The target is an acyl carrier protein from Actinomycetes: MSENTAVAVDTEELRSLVADALELPVEEVTDEAHFVDDLQVDSLMALEIVVNLEKKYGIKVAESDFKQVSTLLHVRALVDSKLK

The starting binder is a nanobody: EVQLVESGGGVVQPGRSLRLSCAASGFTISDYWMHWVRQAPGKGLEWIGNIKKNGDTNYNPSLKSLVTISRDDSTNTLYLQMNSLRAEDTAIYYCARRVIIRRGGRLVSIYDYWGKGTLVTVSS

The site spans helices and loops of the target. It is rich in acidic residues, including D20, E23, E28 and E48, with hydrophobic surface at L24, L44, M45 and V51. The nanobody meets it mostly through CDR3, helped by CDR1, CDR2 and the framework. Residues are numbered sequentially along each chain, not by an antibody scheme, and all mutations are in the binder. Nothing here is measured: every structure and every effect on binding is a computed prediction.

## Design 1: R98H

R98, in the binder's CDR3, hydrogen-bonds to the backbone of target L22, rests against E23 and M45, and forms a salt bridge with E48. With R98H introduced, predicted affinity falls. The variant cannot be placed reliably on the target. Histidine, shorter and mostly uncharged, probably cannot serve this acidic patch.

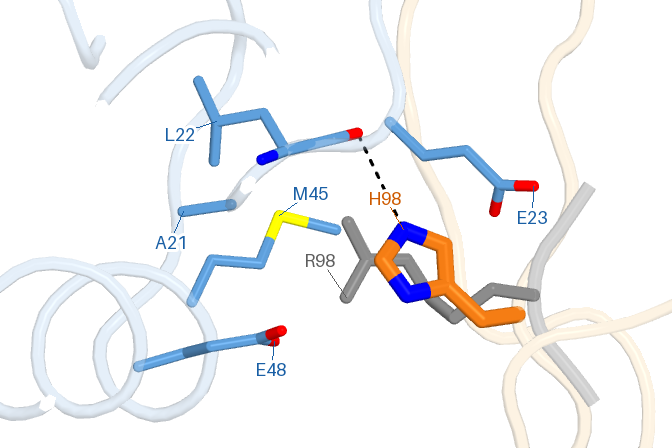
R98H beside target L22, E23, M45 and E48, with the old side chain gray, the new one orange and target residues blue. Dashes in these pictures mark polar contacts in a single prediction; only those that persist from model to model count as bonds in the text.

## Design 2: R98Y

The same arginine, which links target L22 and E48, becomes tyrosine. Modelled with the target, R98Y is seemingly a weaker binder. Again no dependable pose emerges, suggesting that aromatic bulk is no substitute for a flexible, positive side chain.

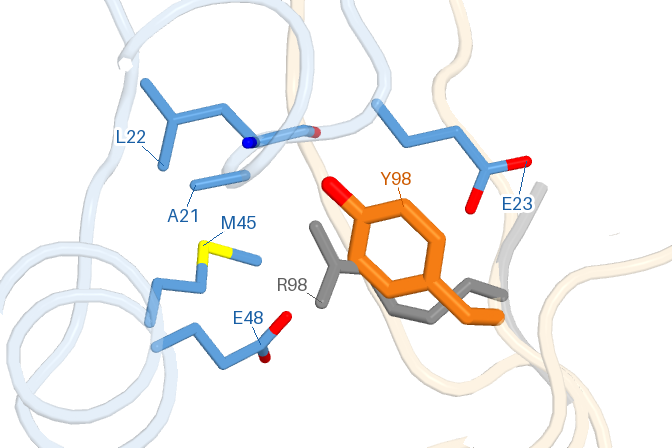
R98Y laid onto the earlier pose, near target L22, E23, M45 and E48.

## Design 3: N58I/R98K/R103N

Alongside R98, this design changes binder N58, which has no stable contact, and R103, which hydrogen-bonds to target Q40. Introduced into the running best, the trio produces no net change in predicted binding, so the starting design stays.

K98 keeps the salt bridge to target E48 and the packing on E23 and M45, and bonds to the A21 backbone. I58 only grazes target N52, as N103 does Q40. Positive charge may be what matters at position 98, although lysine is not tested alone.

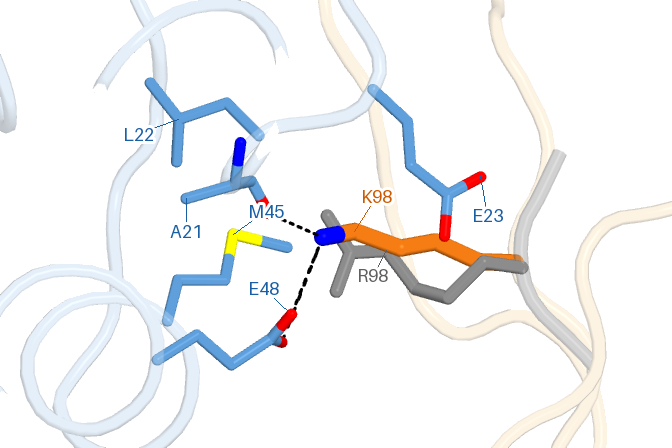
R98K among target A21, E23, M45 and E48.

## Design 4: Y111R

Binder Y111, in CDR3, lies against target L44 and hydrogen-bonds to E48. With Y111R in place, predicted binding falls. The pose is uncertain, but tyrosine plausibly suits this mixed surface better, offering a ring to the leucine and a hydroxyl to the glutamate.

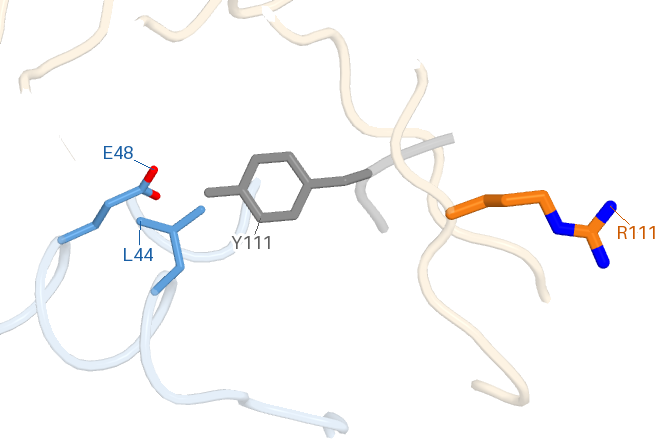
Y111R beside target L44 and E48.

## Design 5: W33S

Here W33S is examined, replacing a CDR1 tryptophan that leans on target E23. Predicted binding is enhanced, and this becomes the running best. S33 hydrogen-bonds to E23, whose carboxylate may prefer a small polar partner to a large ring.

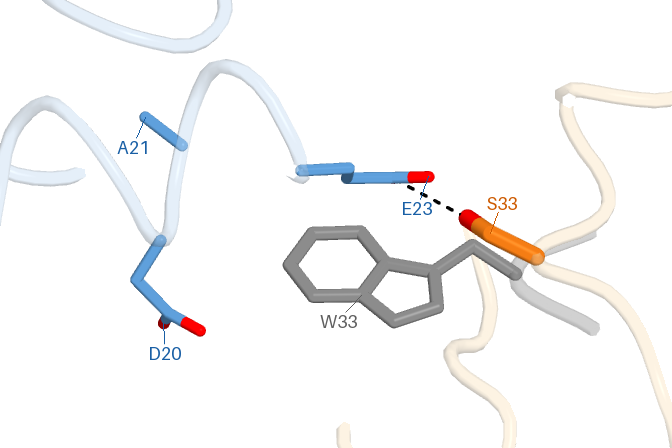
W33S near target D20, A21 and E23.

## Design 6: S109R

Binder S109, in CDR3, bonds to the backbone of target L22 and sits against L24. As a variant of the running best, S109R is predicted to be a far weaker binder. No trustworthy pose results; arginine is probably too large for the space serine occupies in this arrangement.

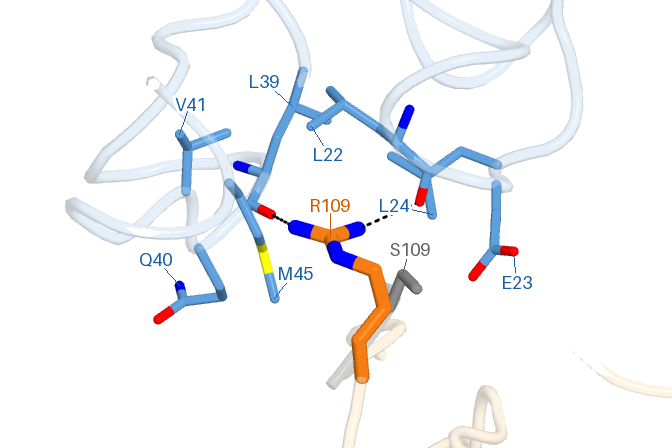
S109R among target L22, L24, L39 and Q40.

## Design 7: N58D

Binder N58, in CDR2, now brushes target V51, N52 and K55. With N58D introduced, predicted affinity holds steady, and the mutation is not kept. D58 forms a salt bridge with target K55, but the attraction may only repay the cost of drawing both charges away from water.

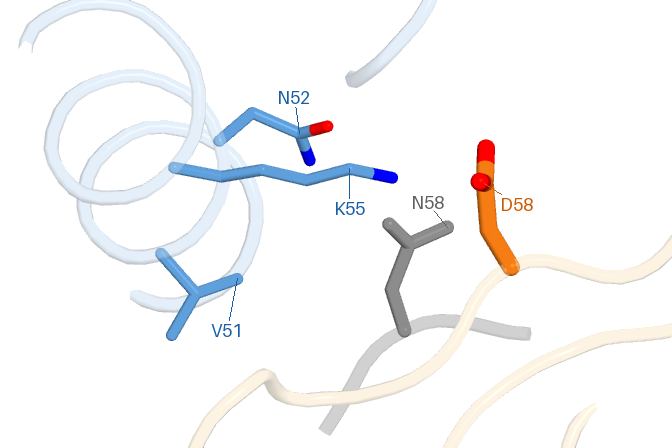
N58D beside target V51, N52 and K55.

## Design 8: N58D/I100R/S109R

The previous two mutations are combined with one at CDR3 residue I100, which lightly touches target E23 and P25. The modelled variant is seemingly a much weaker binder and has no reliable pose. S109R alone does similar damage, so it could explain the result, leaving the effect of I100R unclear.

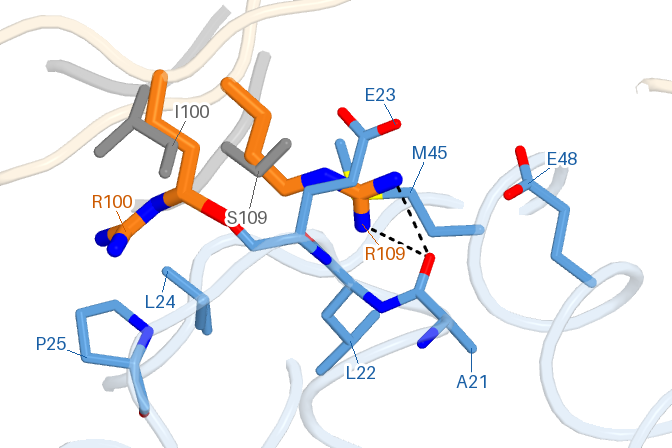
S109R and I100R near target L22, E23, L24 and P25.

## Design 9: D112W

Binder D112, late in CDR3, makes no lasting target contact. Introduced into the running best, D112W produces a predicted gain in binding and is carried forward with W33S. W112 hydrogen-bonds to target D42 and covers L44 and M45. Burying hydrophobic surface probably helps, as may removing a negative charge near an acidic target.

The pose also shifts. Binder R102 gains a salt bridge to target E28, the V108 backbone bonds to target Q40, and I110 settles on target L24. Hydrogen bonds are lost from binder S33 to target E23, and from binder R98 and R106 to the target backbone at L22 and E28, respectively.

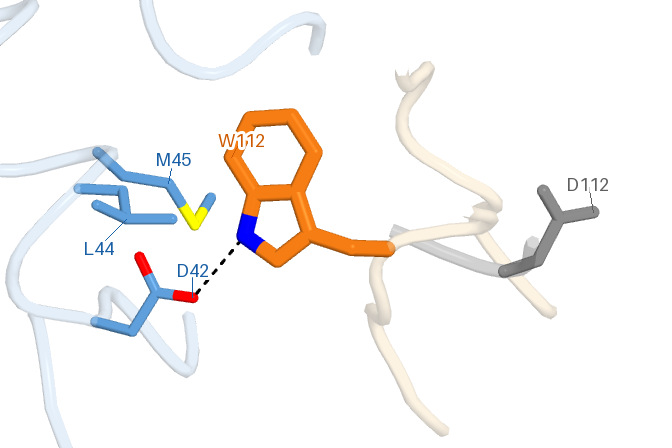
D112W beside target D42, L44 and M45.

## Design 10: H35Y/N58D/I100E

In the shifted pose, CDR1 residue H35 skims target E23 and E48, N58 hydrogen-bonds to target K55, and I100 rests on target E23. With all three mutations in place, predicted binding falls sharply. The complex cannot be modelled with confidence. Added negative charge may repel the target, or Y35 may crowd the interface, but neither cause is isolated.

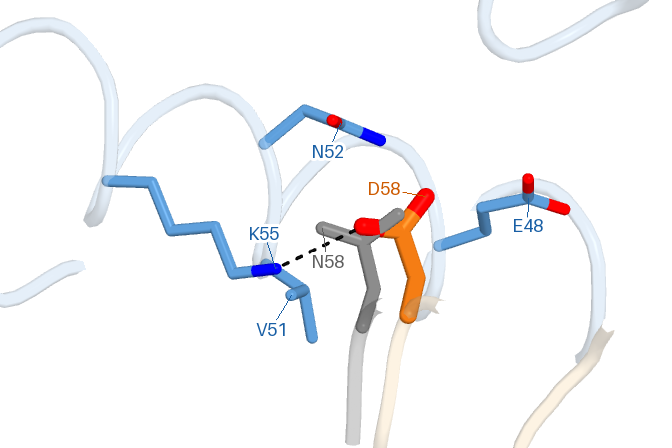
N58D near target E48, V51, N52 and K55.

## Design 11: N50R/Y59F/L107I

In CDR2, N50 hydrogen-bonds to target E48 and Y59 grazes target V51; in CDR3, L107 brushes target E28, D38 and Q40. Predicted binding is greatly diminished by N50R/Y59F/L107I.

R50 forms salt bridges with target D20 and E48, I107 meets target L24 and E28, and F59 stays marginal. Other hydrogen bonds appear, while binder T57 loses its backbone bond to target K55 and I110 leaves target L24. These contacts do not explain so large a loss.

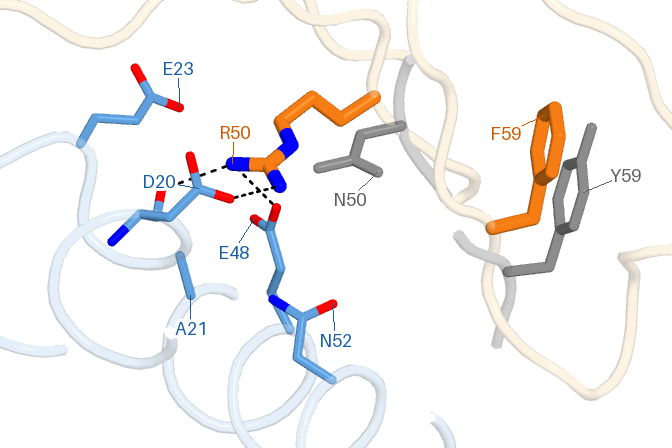
N50R and Y59F with target D20, E23, E48 and N52.

## Design 12: S33R/I100T/W112D

Binder S33 and I100 both touch target E23, while W112 engages target D42, L44 and M45. As a variant of the running best, S33R/I100T/W112D is predicted to bind far more weakly.

R33 forms salt bridges with target D20 and E23, and T100 bonds to the E23 backbone, but D112 finds no steady partner. The pose shifts, undoing the CDR3 contacts gained in design 9. Losing the tryptophan likely contributes, though the other mutations may too.

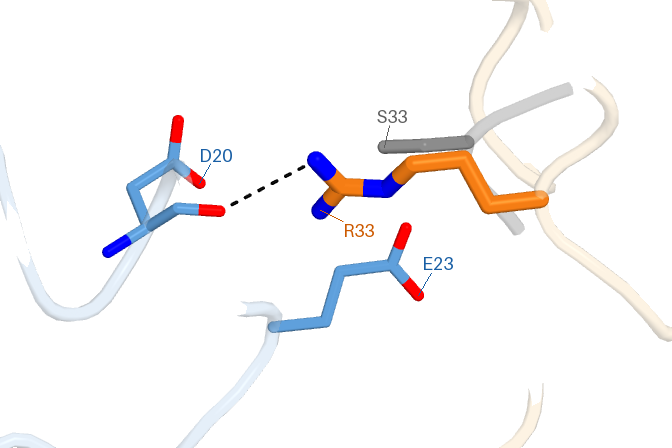
S33R beside target D20 and E23.

## Design 13: I100R

Binder I100, resting on target E23, is now changed alone. With I100R introduced, predicted affinity falls. R100 bonds to the backbone of target L22 and lies against L24, while binder I110 loses its own contact with L24. The two side chains may compete for that space.

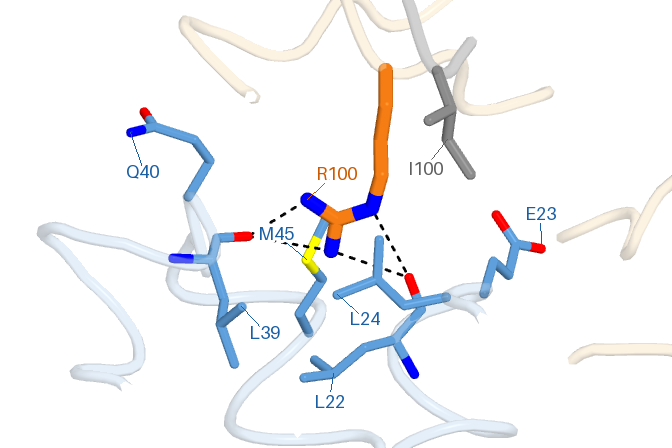
I100R among target L22, E23, L24 and Q40.

## Design 14: V108N

Binder V108 hydrogen-bonds to target Q40 through its backbone. Modelled in the complex, V108N is seemingly no different as a binder and is not kept. N108 makes the same bond, which probably explains why the side chain matters little.

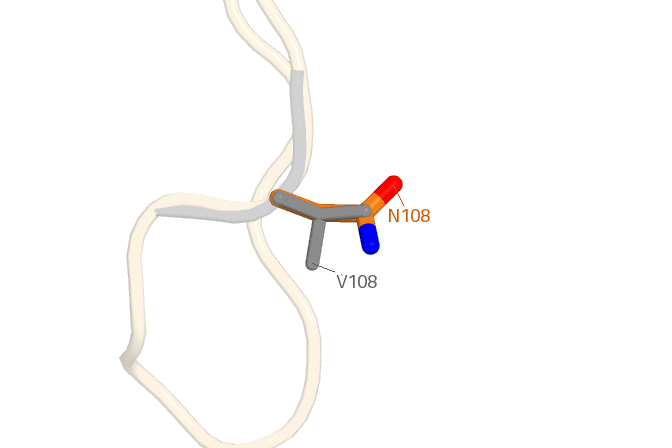
V108N, with no target residue close enough to be drawn.

## Design 15: R102H

Binder R102 forms a salt bridge with target E28. Introduced into the running best, R102H produces no net change in predicted binding, so arginine stays. H102 hydrogen-bonds to E28 and presses against it, apparently an even trade.

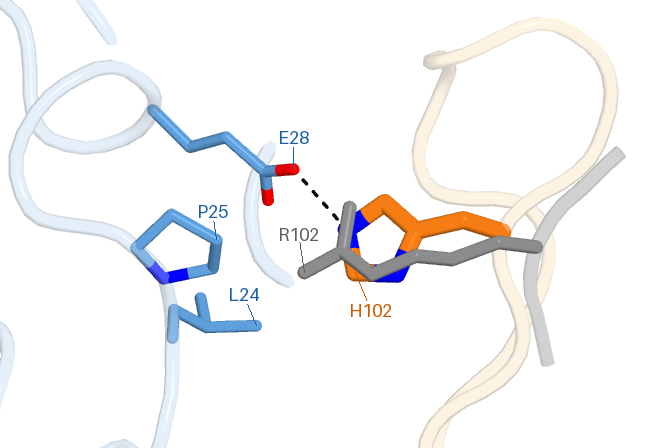
R102H near target L24, P25 and E28.

## Design 16: N58E/R102F/I110T

Binder N58 bonds to target K55, and R102 pairs with target E28. Binder I110 touches target L24 and Q40, also bonding to Q40 through its backbone. With N58E/R102F/I110T in place, predicted binding falls.

E58 bonds to target N52 but sits near the like-charged E48, and F102 lies on target P25 and E28 without a salt bridge. T110 keeps only the backbone bond, and binder T57 loses its bond to target K55. Any of these changes could contribute.

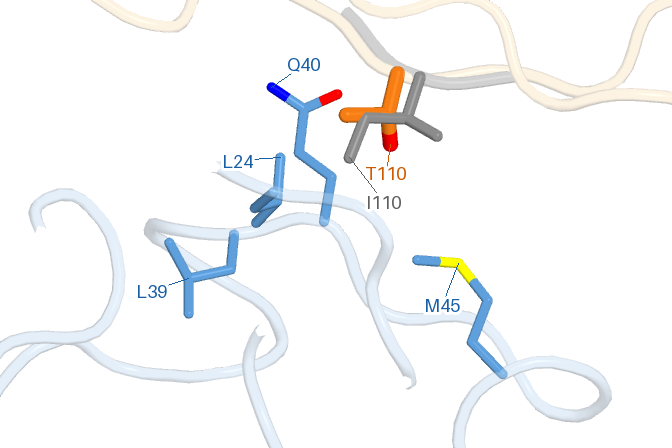
I110T among target L24, L39, Q40 and M45.

## Design 17: I100R/S109R/I110T

Here I100R/S109R/I110T is examined. Binder I100 touches target E23, I110 touches target L24 and Q40, and S109 now only grazes target Q40. Predicted binding is enhanced, and all three mutations are kept.

R100 bonds to the backbone of target L22 and E23 and lies against L24. T110 keeps its backbone bond to target Q40 and adds another hydrogen bond to it, while R109 remains peripheral. Binder R98 regains its bond to target L22, and the S33 backbone bonds to target E23.

Each mutation has appeared in a losing design, so context seems decisive. The smaller T110 may make room for R100, and the pose shift may have freed position 109 to accept arginine. No single mutation can be credited.

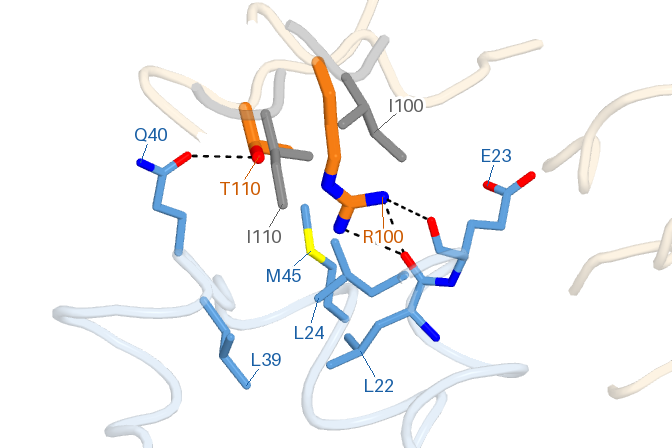
I110T and I100R with target L22, E23, L24 and Q40.

## The final design

The best design overall is design 17, which carries W33S/I100R/S109R/I110T/D112W. Its interface is modelled with confidence, and it is predicted to bind far better than the starting nanobody.

Its sequence is: EVQLVESGGGVVQPGRSLRLSCAASGFTISDYSMHWVRQAPGKGLEWIGNIKKNGDTNYNPSLKSLVTISRDDSTNTLYLQMNSLRAEDTAIYYCARRVRIRRGGRLVRTYWYWGKGTLVTVSS

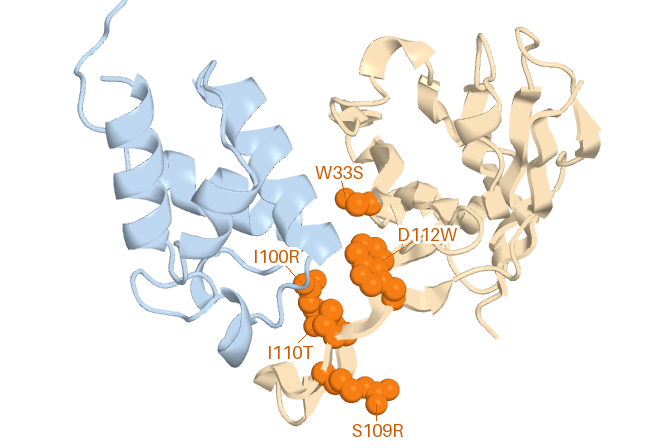
The whole final complex, with the target pale blue, the binder pale orange and the side chains that differ from the start as orange spheres.

## What this target wants

The predictions favor a long, positive side chain at binder position 98, reaching target E23, E48 and the backbone around L22. They favor tryptophan at 112, over target L44 and M45, serine rather than tryptophan at 33, beside target E23, and tyrosine rather than arginine at 111, at least in the starting pose. Arginine at 100 is favored only in company with R109 and a small, polar T110 facing target Q40.

Around this core, binder W47 and P61 cover target V51, while N50, K52, T57 and N58 supply polar contacts. Position 102 accepts arginine or histidine opposite target E28, and position 108, which uses its backbone, accepts valine or asparagine.

The predictions argue against histidine or tyrosine at 98, arginine at 109 while that position sits against target L22 and L24, and, more tentatively, new acidic residues near target E23 or E48. Extra salt bridges are no guarantee of a predicted gain, even on this acidic surface, and a mutation is worth reconsidering once the pose or its neighbors change.